# Side-chain substitutions in a minibinder for a DUF664 protein

The target was a DUF664 domain-containing protein from Streptomycetaceae.

Target sequence: MFDGQRTRRVLVGDERATLTSVLQWQRDTLMMTEFHVDDVDVAGSFKIWEDTCVRSRAVVDAAGSLDVTGSYDGQTYSLHYVLTHMIEEYARHNGHADLLREAIDGTTGE

Starting minibinder sequence: MSEEEKEYKIFLGKILVKMVVLESLLESASKNSPPPFEDGEKVFQILKKESGLSFDSLEDFLKFISKQ

Predicted structure:
Amino acid sequence: MFDGQRTRRVLVGDERATLTSVLQWQRDTLMMTEFHVDDVDVAGSFKIWEDTCVRSRAVVDAAGSLDVTGSYDGQTYSLHYVLTHMIEEYARHNGHADLLREAIDGTTGE
Amino acid sequence: MSEEEKEYKIFLGKILVKMVVLESLLESASKNSPPPFEDGEKVFQILKKESGLSFDSLEDFLKFISKQ
């Protein structure tokens, strides 16, 4: 489903509003790439990813504070860090995808 | 399809595997529970079938992309 708009980034707000809006903007950017690919297995993969994002958003929305921590592989992470790291990962990969798409048909990101 | 279109599709697949795993880890970390890799495995198996991925398991793939 596409109306050509991504979720607006919050330019002035608290940390939660800032980080979650930028993360969602990155997710929306990845979603937009699906329109360039007509492949049933890719579409299935996007659907799995979308469902995972729904659950991930619900968990973040339910967290009482970004100071909450979790553990993975013997290390402890705050929700602040996890959101920031995910933004970094999406942005790196979305940027790479933009360059590949531009090489194919001249489409530029943004 | 052109080689460039094939490369693009393969790259999107790699992104999707990684991001499914990271989104799943976010859910698990907030609950202090072991990560459920089931969705990441599903996407990995789809993409291994469609592409020439040289990795035998999801774990090996995740270790490779984590070094980037």

All structures and changes in binding described here were predicted by computer, and none was measured experimentally.

1. Changing binder Leu25 to Met left predicted affinity about the same. Both side chains lay against target Tyr72 from the binder's first helix, suggesting that one flexible hydrophobic group could stand in for another. The starting design remained the parent sequence.

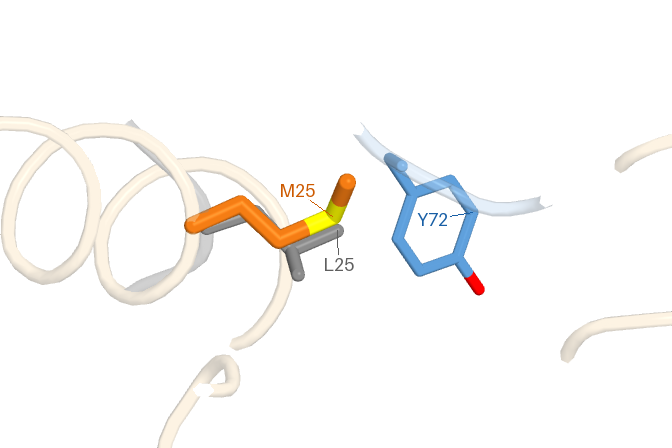
Leu25 to Met beside target Tyr72, with the old side chain in gray, the new one in orange and the target in blue. In every panel, a dashed line is a polar contact in that particular model; the text follows the consensus of the predictions, so the two can differ.

2. The substitution of Lys9 to Asn had no clear predicted effect. In the first helix, lysine had touched target Val37 and Val42 and formed a salt bridge with target Asp39. The shorter, neutral asparagine only rested against that aspartate. The bridge appeared dispensable, although new contacts elsewhere may have compensated. Lys9 was retained.

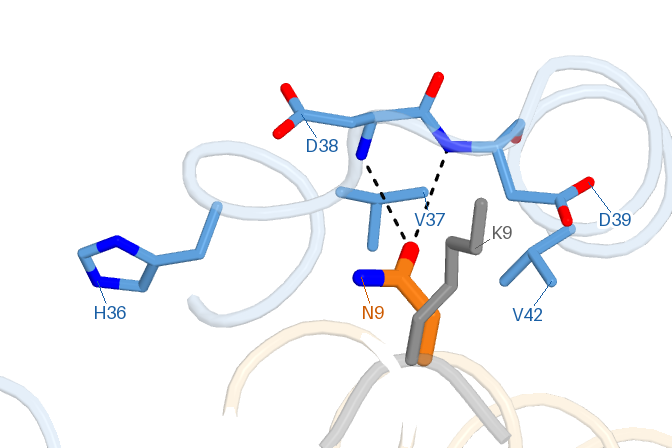
Lys9 to Asn, with target Val37, Asp39 and Val42.

3. A design with Ile46 to Ala, in the second helix, came out level with the parent sequence in the prediction. Isoleucine had leaned on target Asp41, whereas alanine only grazed Asp41 and Ser45. Hydrocarbon packing against a charged residue probably offered little to lose. The substitution was not kept.

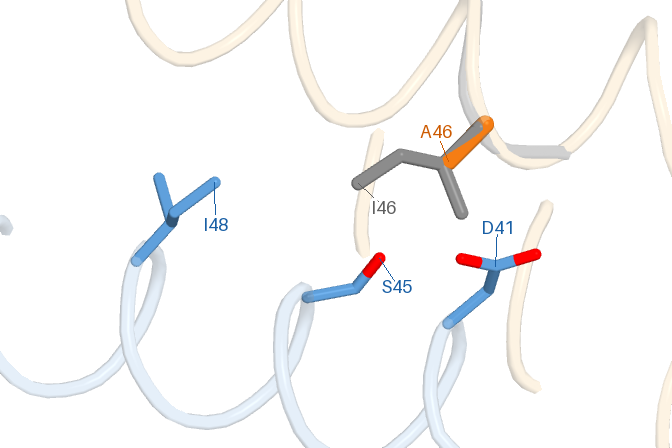
Ile46 to Ala, with target Asp41, Ser45 and Ile48.

4. At the same position, Ile46 to Val also made little difference to predicted affinity. Valine preserved the contact with target Asp41. Ile46 stayed, but the two designs suggested that its bulk mattered little.

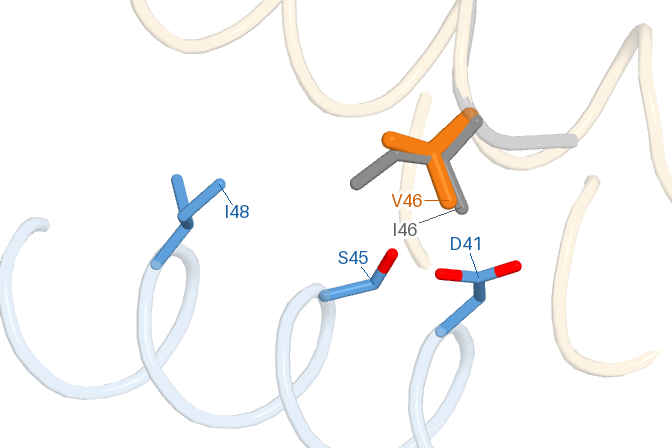
Ile46 to Val near target Asp41, Ser45 and Ile48.

5. The predicted effect of changing the binder's Asp39 to Phe was neutral. This second-helix aspartate had touched target Ile48, hydrogen-bonded to Thr52 and formed a salt bridge with Arg55. Phenylalanine simply lay against Arg55, where packing of the ring may have offset the lost polar bonds. The aspartate was retained.

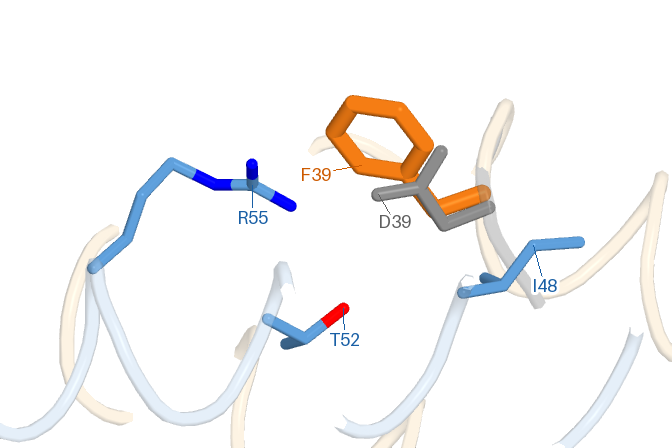
Binder Asp39 to Phe, with target Ile48, Thr52 and Arg55.

6. Lengthening a binder loop residue, Asn32 to Gln, was not expected to alter affinity. Asparagine had only brushed target Thr69 and Gly70, and glutamine just reached Thr69, so neither amide seemed to contribute much. The parent sequence stood.

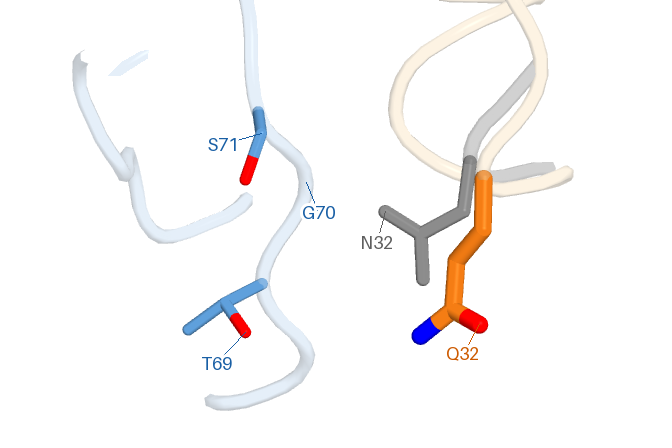
Asn32 to Gln beside target Thr69, Gly70 and Ser71.

7. With Leu16 to Ala, predicted affinity was lower. From the middle of the first helix, leucine had nestled against target Ser45, Phe46 and Trp49. Alanine no longer reached the tryptophan, and among other shifts, binder Glu5 lost its salt bridge with target Arg101. Poorer coverage of the aromatic surface was a likely cause, and Leu16 was kept.

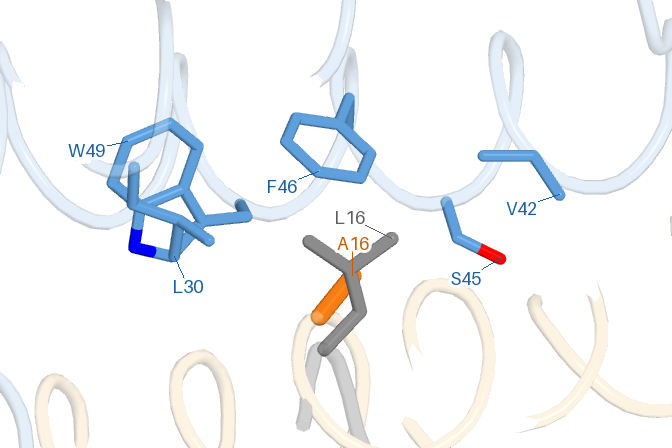
Leu16 to Ala, with target Ser45, Phe46 and Trp49.

8. Exchanging isomers, Leu22 to Ile, left the prediction essentially unchanged. Isoleucine maintained this first-helix position's contact with target Glu89 and added Met86, but the extra packing brought no evident benefit. It was not carried forward.

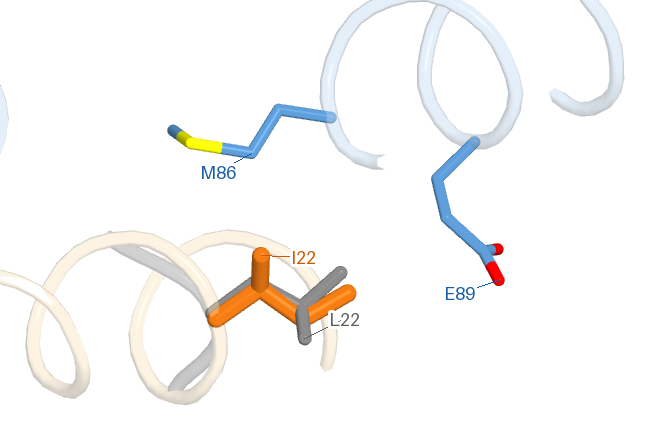
Leu22 to Ile, with target Met86 and Glu89.

9. The design with Glu23 to Asp came out far ahead in the prediction. Aspartate, one methylene shorter, kept the salt bridge with target Arg27, the hydrogen bond to Ser56 and the contact with Thr52. It gave up contacts with Cys53 and Met86 and a hydrogen bond to Tyr90. Nearby in the first helix, binder Leu22 gained target His85 and Met86, while binder Leu25 moved from target Tyr72 to Tyr77. The shorter acid may have let the helix seat better while still pairing with the arginine. This design became the parent sequence.

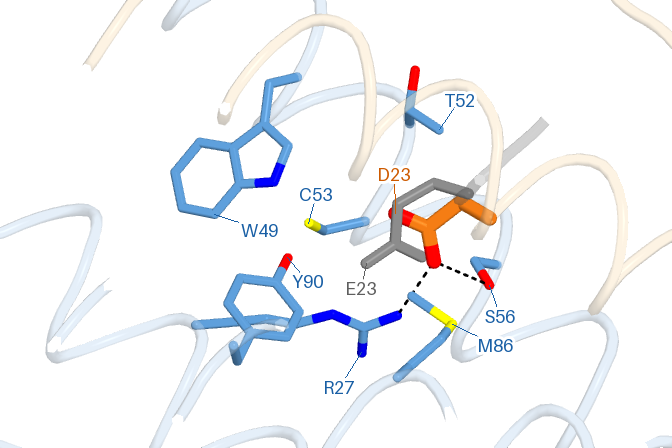
Glu23 to Asp among target Arg27, Thr52, Ser56, Met86 and Tyr90.

10. Ala29 to Glu was predicted to destabilize the complex greatly. Near the end of the first helix, alanine had fitted against target Thr69, Tyr77 and Leu79, but glutamate touched only Gly70. Binder Leu22 and Leu25 also lost their recently gained contacts. The site probably lacked room for a larger side chain, and Ala29 stayed.

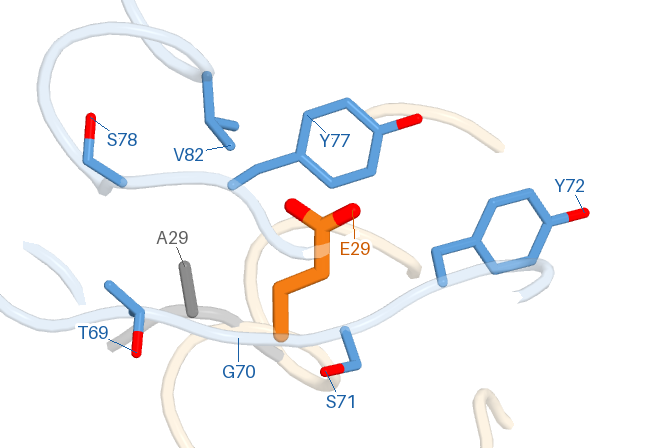
Ala29 to Glu, with target Thr69, Gly70 and Tyr77.

11. For Leu25 to Lys, the predicted effect was strongly negative. In the parent sequence, leucine now sat against target Tyr77 and Val82, whereas lysine lay against Tyr72 instead. Methionine had been tolerated, albeit in the starting design, so the likely difficulty was placing a charge on a largely nonpolar surface. Leu25 was retained.

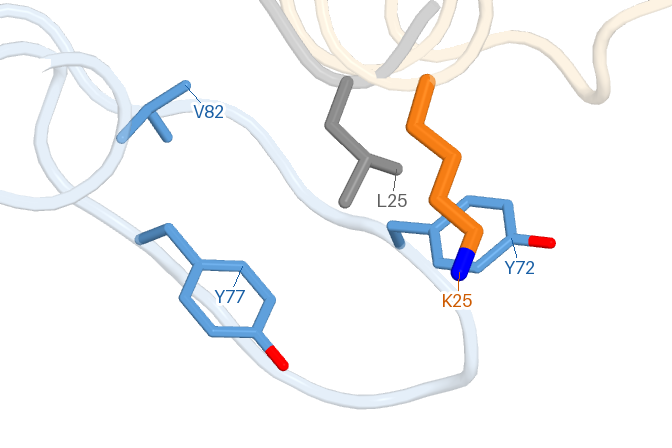
Leu25 to Lys, with target Tyr72, Tyr77 and Val82.

12. In the binder's third helix, Leu62 to Phe came out neither ahead nor behind in the prediction. Either residue touched target Tyr72, and pairing two aromatic rings offered no apparent advantage. The leucine remained.

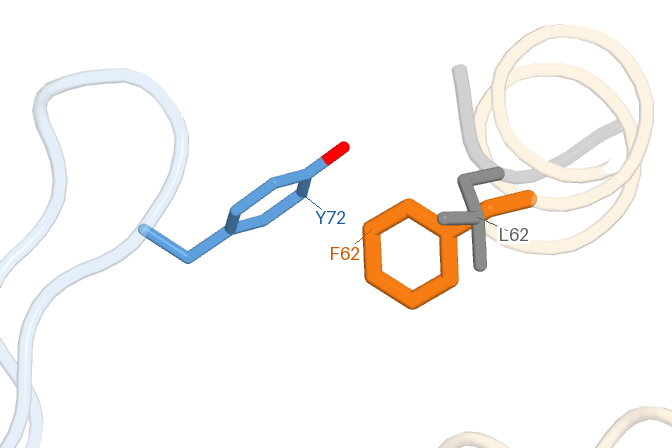
Leu62 to Phe beside target Tyr72.

13. Predicted affinity held steady with Lys9 to His. Histidine kept the packing against target Val37, Asp39 and Val42 but traded the salt bridge for a hydrogen bond to the backbone of target Asp38. Like asparagine, it suggested that this bridge was optional, and it was not adopted.

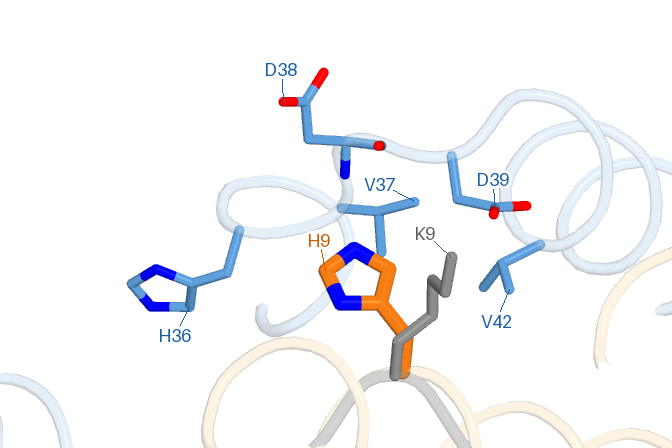
Lys9 to His, with target Val37, Asp38, Asp39 and Val42.

14. Changing Asp23 to Leu was expected to reduce affinity sharply. The binder could not be placed reliably on the target, so the new contacts were unknown. Leucine resembles aspartate in shape but could supply neither its salt bridge with target Arg27 nor its hydrogen bond to Ser56, which plausibly explained the loss. Asp23 was kept.

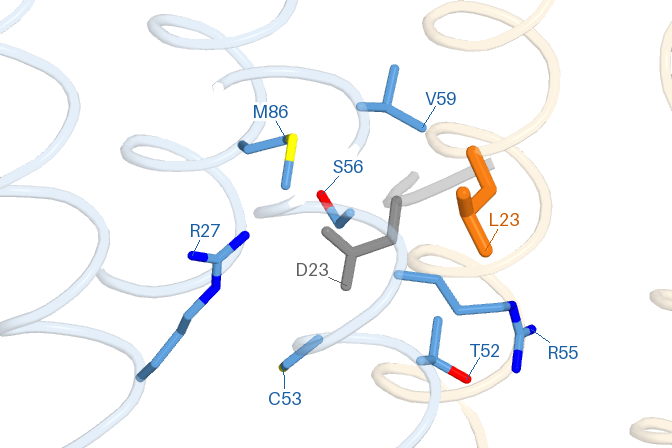
Asp23 to Leu, with target Arg27, Thr52 and Ser56.

15. Leu26 to Gln produced no appreciable change in the prediction. From the first helix, leucine had contacted target Val60, Val82, Leu83 and Met86. Glutamine still reached Val60 and Leu83 and hydrogen-bonded to the backbone of target Ser56, perhaps repaying the cost of bringing an amide into hydrophobic surroundings. The parent sequence was unchanged.

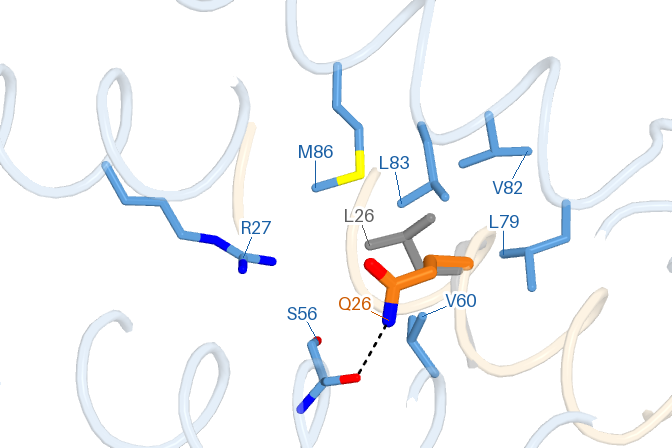
Leu26 to Gln among target Ser56, Val60, Val82, Leu83 and Met86.

16. The design with Lys31 to Ile came out far behind in the prediction. Lysine, at the end of the first helix, had rested on target Val59, while isoleucine found no consistent partner. Binder Leu22 lost target His85 and Met86, and binder Leu25 returned from target Tyr77 to Tyr72. A beta-branched residue may have disturbed the helix end, since the lost Val59 contact hardly explained so large an effect. Lys31 stayed.

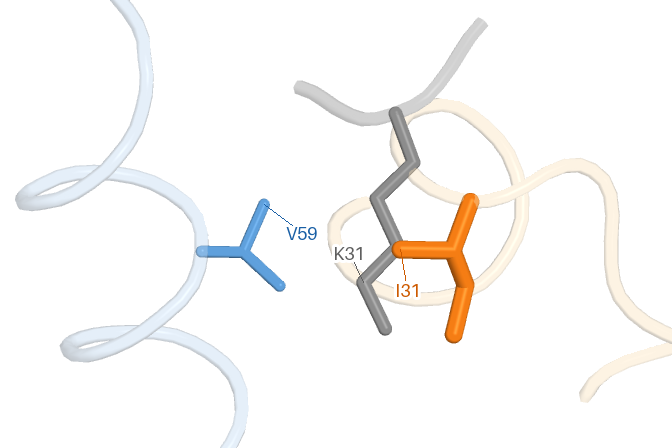
Lys31 to Ile beside target Val59.

17. Reversing a charge in the second helix, Glu50 to Lys, was predicted to stabilize the complex. Glutamate had lain close to the like charges of target Asp39 and Asp41. Lysine formed salt bridges with both and touched target Val42, so the gain probably came from turning repulsion into attraction. This design, carrying Asp23 and Lys50, became the parent sequence.

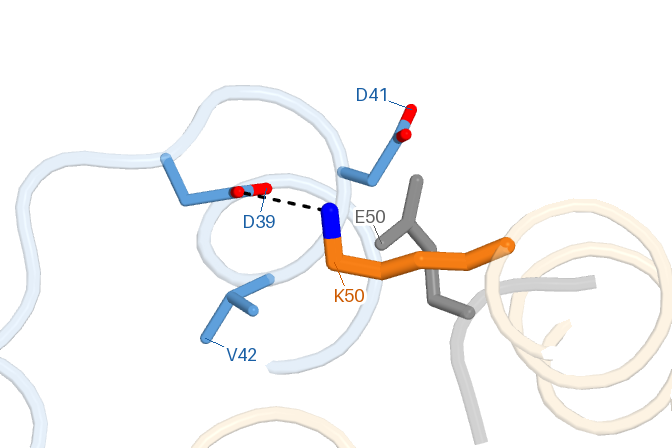
Glu50 to Lys, with target Asp39, Asp41 and Val42.

18. With Ala29 to Leu, predicted affinity was much lower. Leucine kept target Thr69 and Leu79 and added Gly70 but lost Tyr77, while binder Leu25 left target Tyr77 and Val82 for Tyr72. Because a hydrophobic residue and a charged one had both fared badly here, size was the likeliest shared cause. Ala29 was retained.

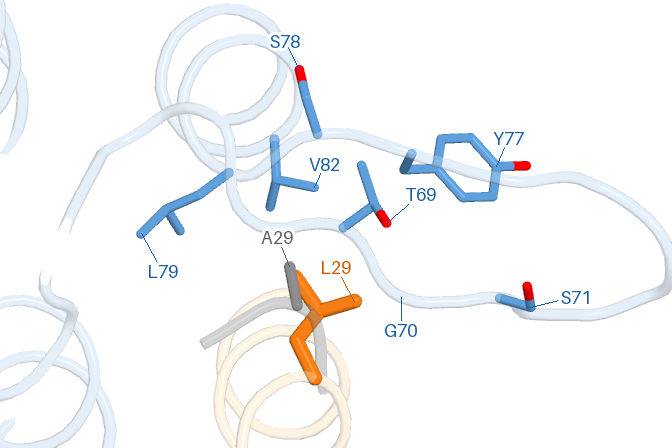
Ala29 to Leu, with target Thr69, Gly70, Tyr77 and Leu79.

19. Phe11 to Tyr, in the first helix, had a negligible predicted effect. Both rings lay against target His96, Ala97 and Leu100, and tyrosine added hydrogen bonds to His93 and His96. These may merely have replaced bonds to water. The substitution was not kept.

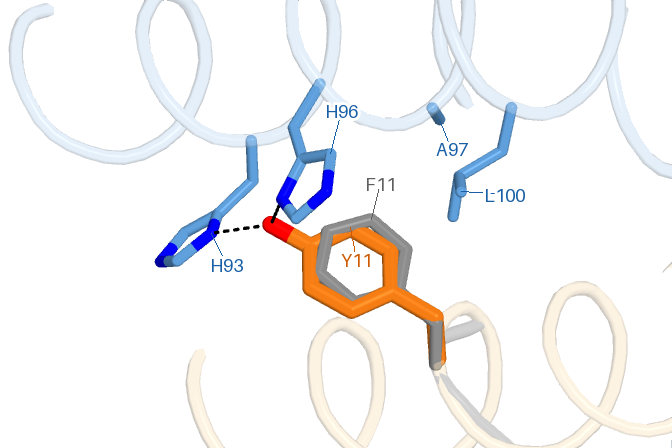
Phe11 to Tyr, with target His93, His96, Ala97 and Leu100.

The best design combined Glu23 to Asp with Glu50 to Lys. It came out far ahead of the starting design in the prediction, and its interface was modelled with confidence.

Final sequence: MSEEEKEYKIFLGKILVKMVVLDSLLESASKNSPPPFEDGEKVFQILKKKSGLSFDSLEDFLKFISKQ

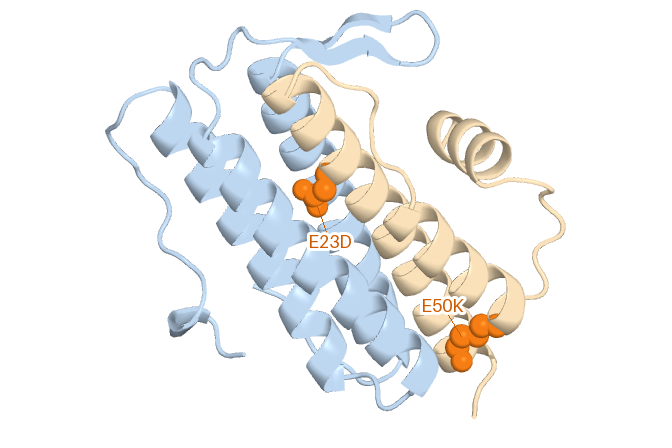
The final complex, with the target in pale blue, the binder in pale orange and the substituted side chains Asp23 and Lys50 as orange spheres.

Against this target, the predictions favored a long first helix carrying most of the interface. Binder position 16 called for a hydrophobic side chain large enough to reach target Trp49, and position 11 accepted either Phe or Tyr. Binder Tyr8, Ile15 and Met19 also lined the interface, although their importance was untested. The largest predicted gain came from a short acid at binder position 23, paired with target Arg27 and Ser56. A further gain came from a positive charge at position 50, facing target Asp39 and Asp41.

Toward the end of the first helix, the predictions favored a nonpolar residue at position 25, a small one at 29 and lysine over isoleucine at 31. Each unfavorable substitution at these positions drew binder residue 25 away from target Tyr77. The changes to avoid were therefore a charge such as lysine at 25, added bulk at 29 and isoleucine at 31, along with truncation at 16 and a hydrophobic replacement for the acid at 23. Binder positions 9, 22, 26, 32, 39, 46 and 62 tolerated the substitutions tried, and an added contact or hydrogen bond did not in itself ensure higher predicted affinity.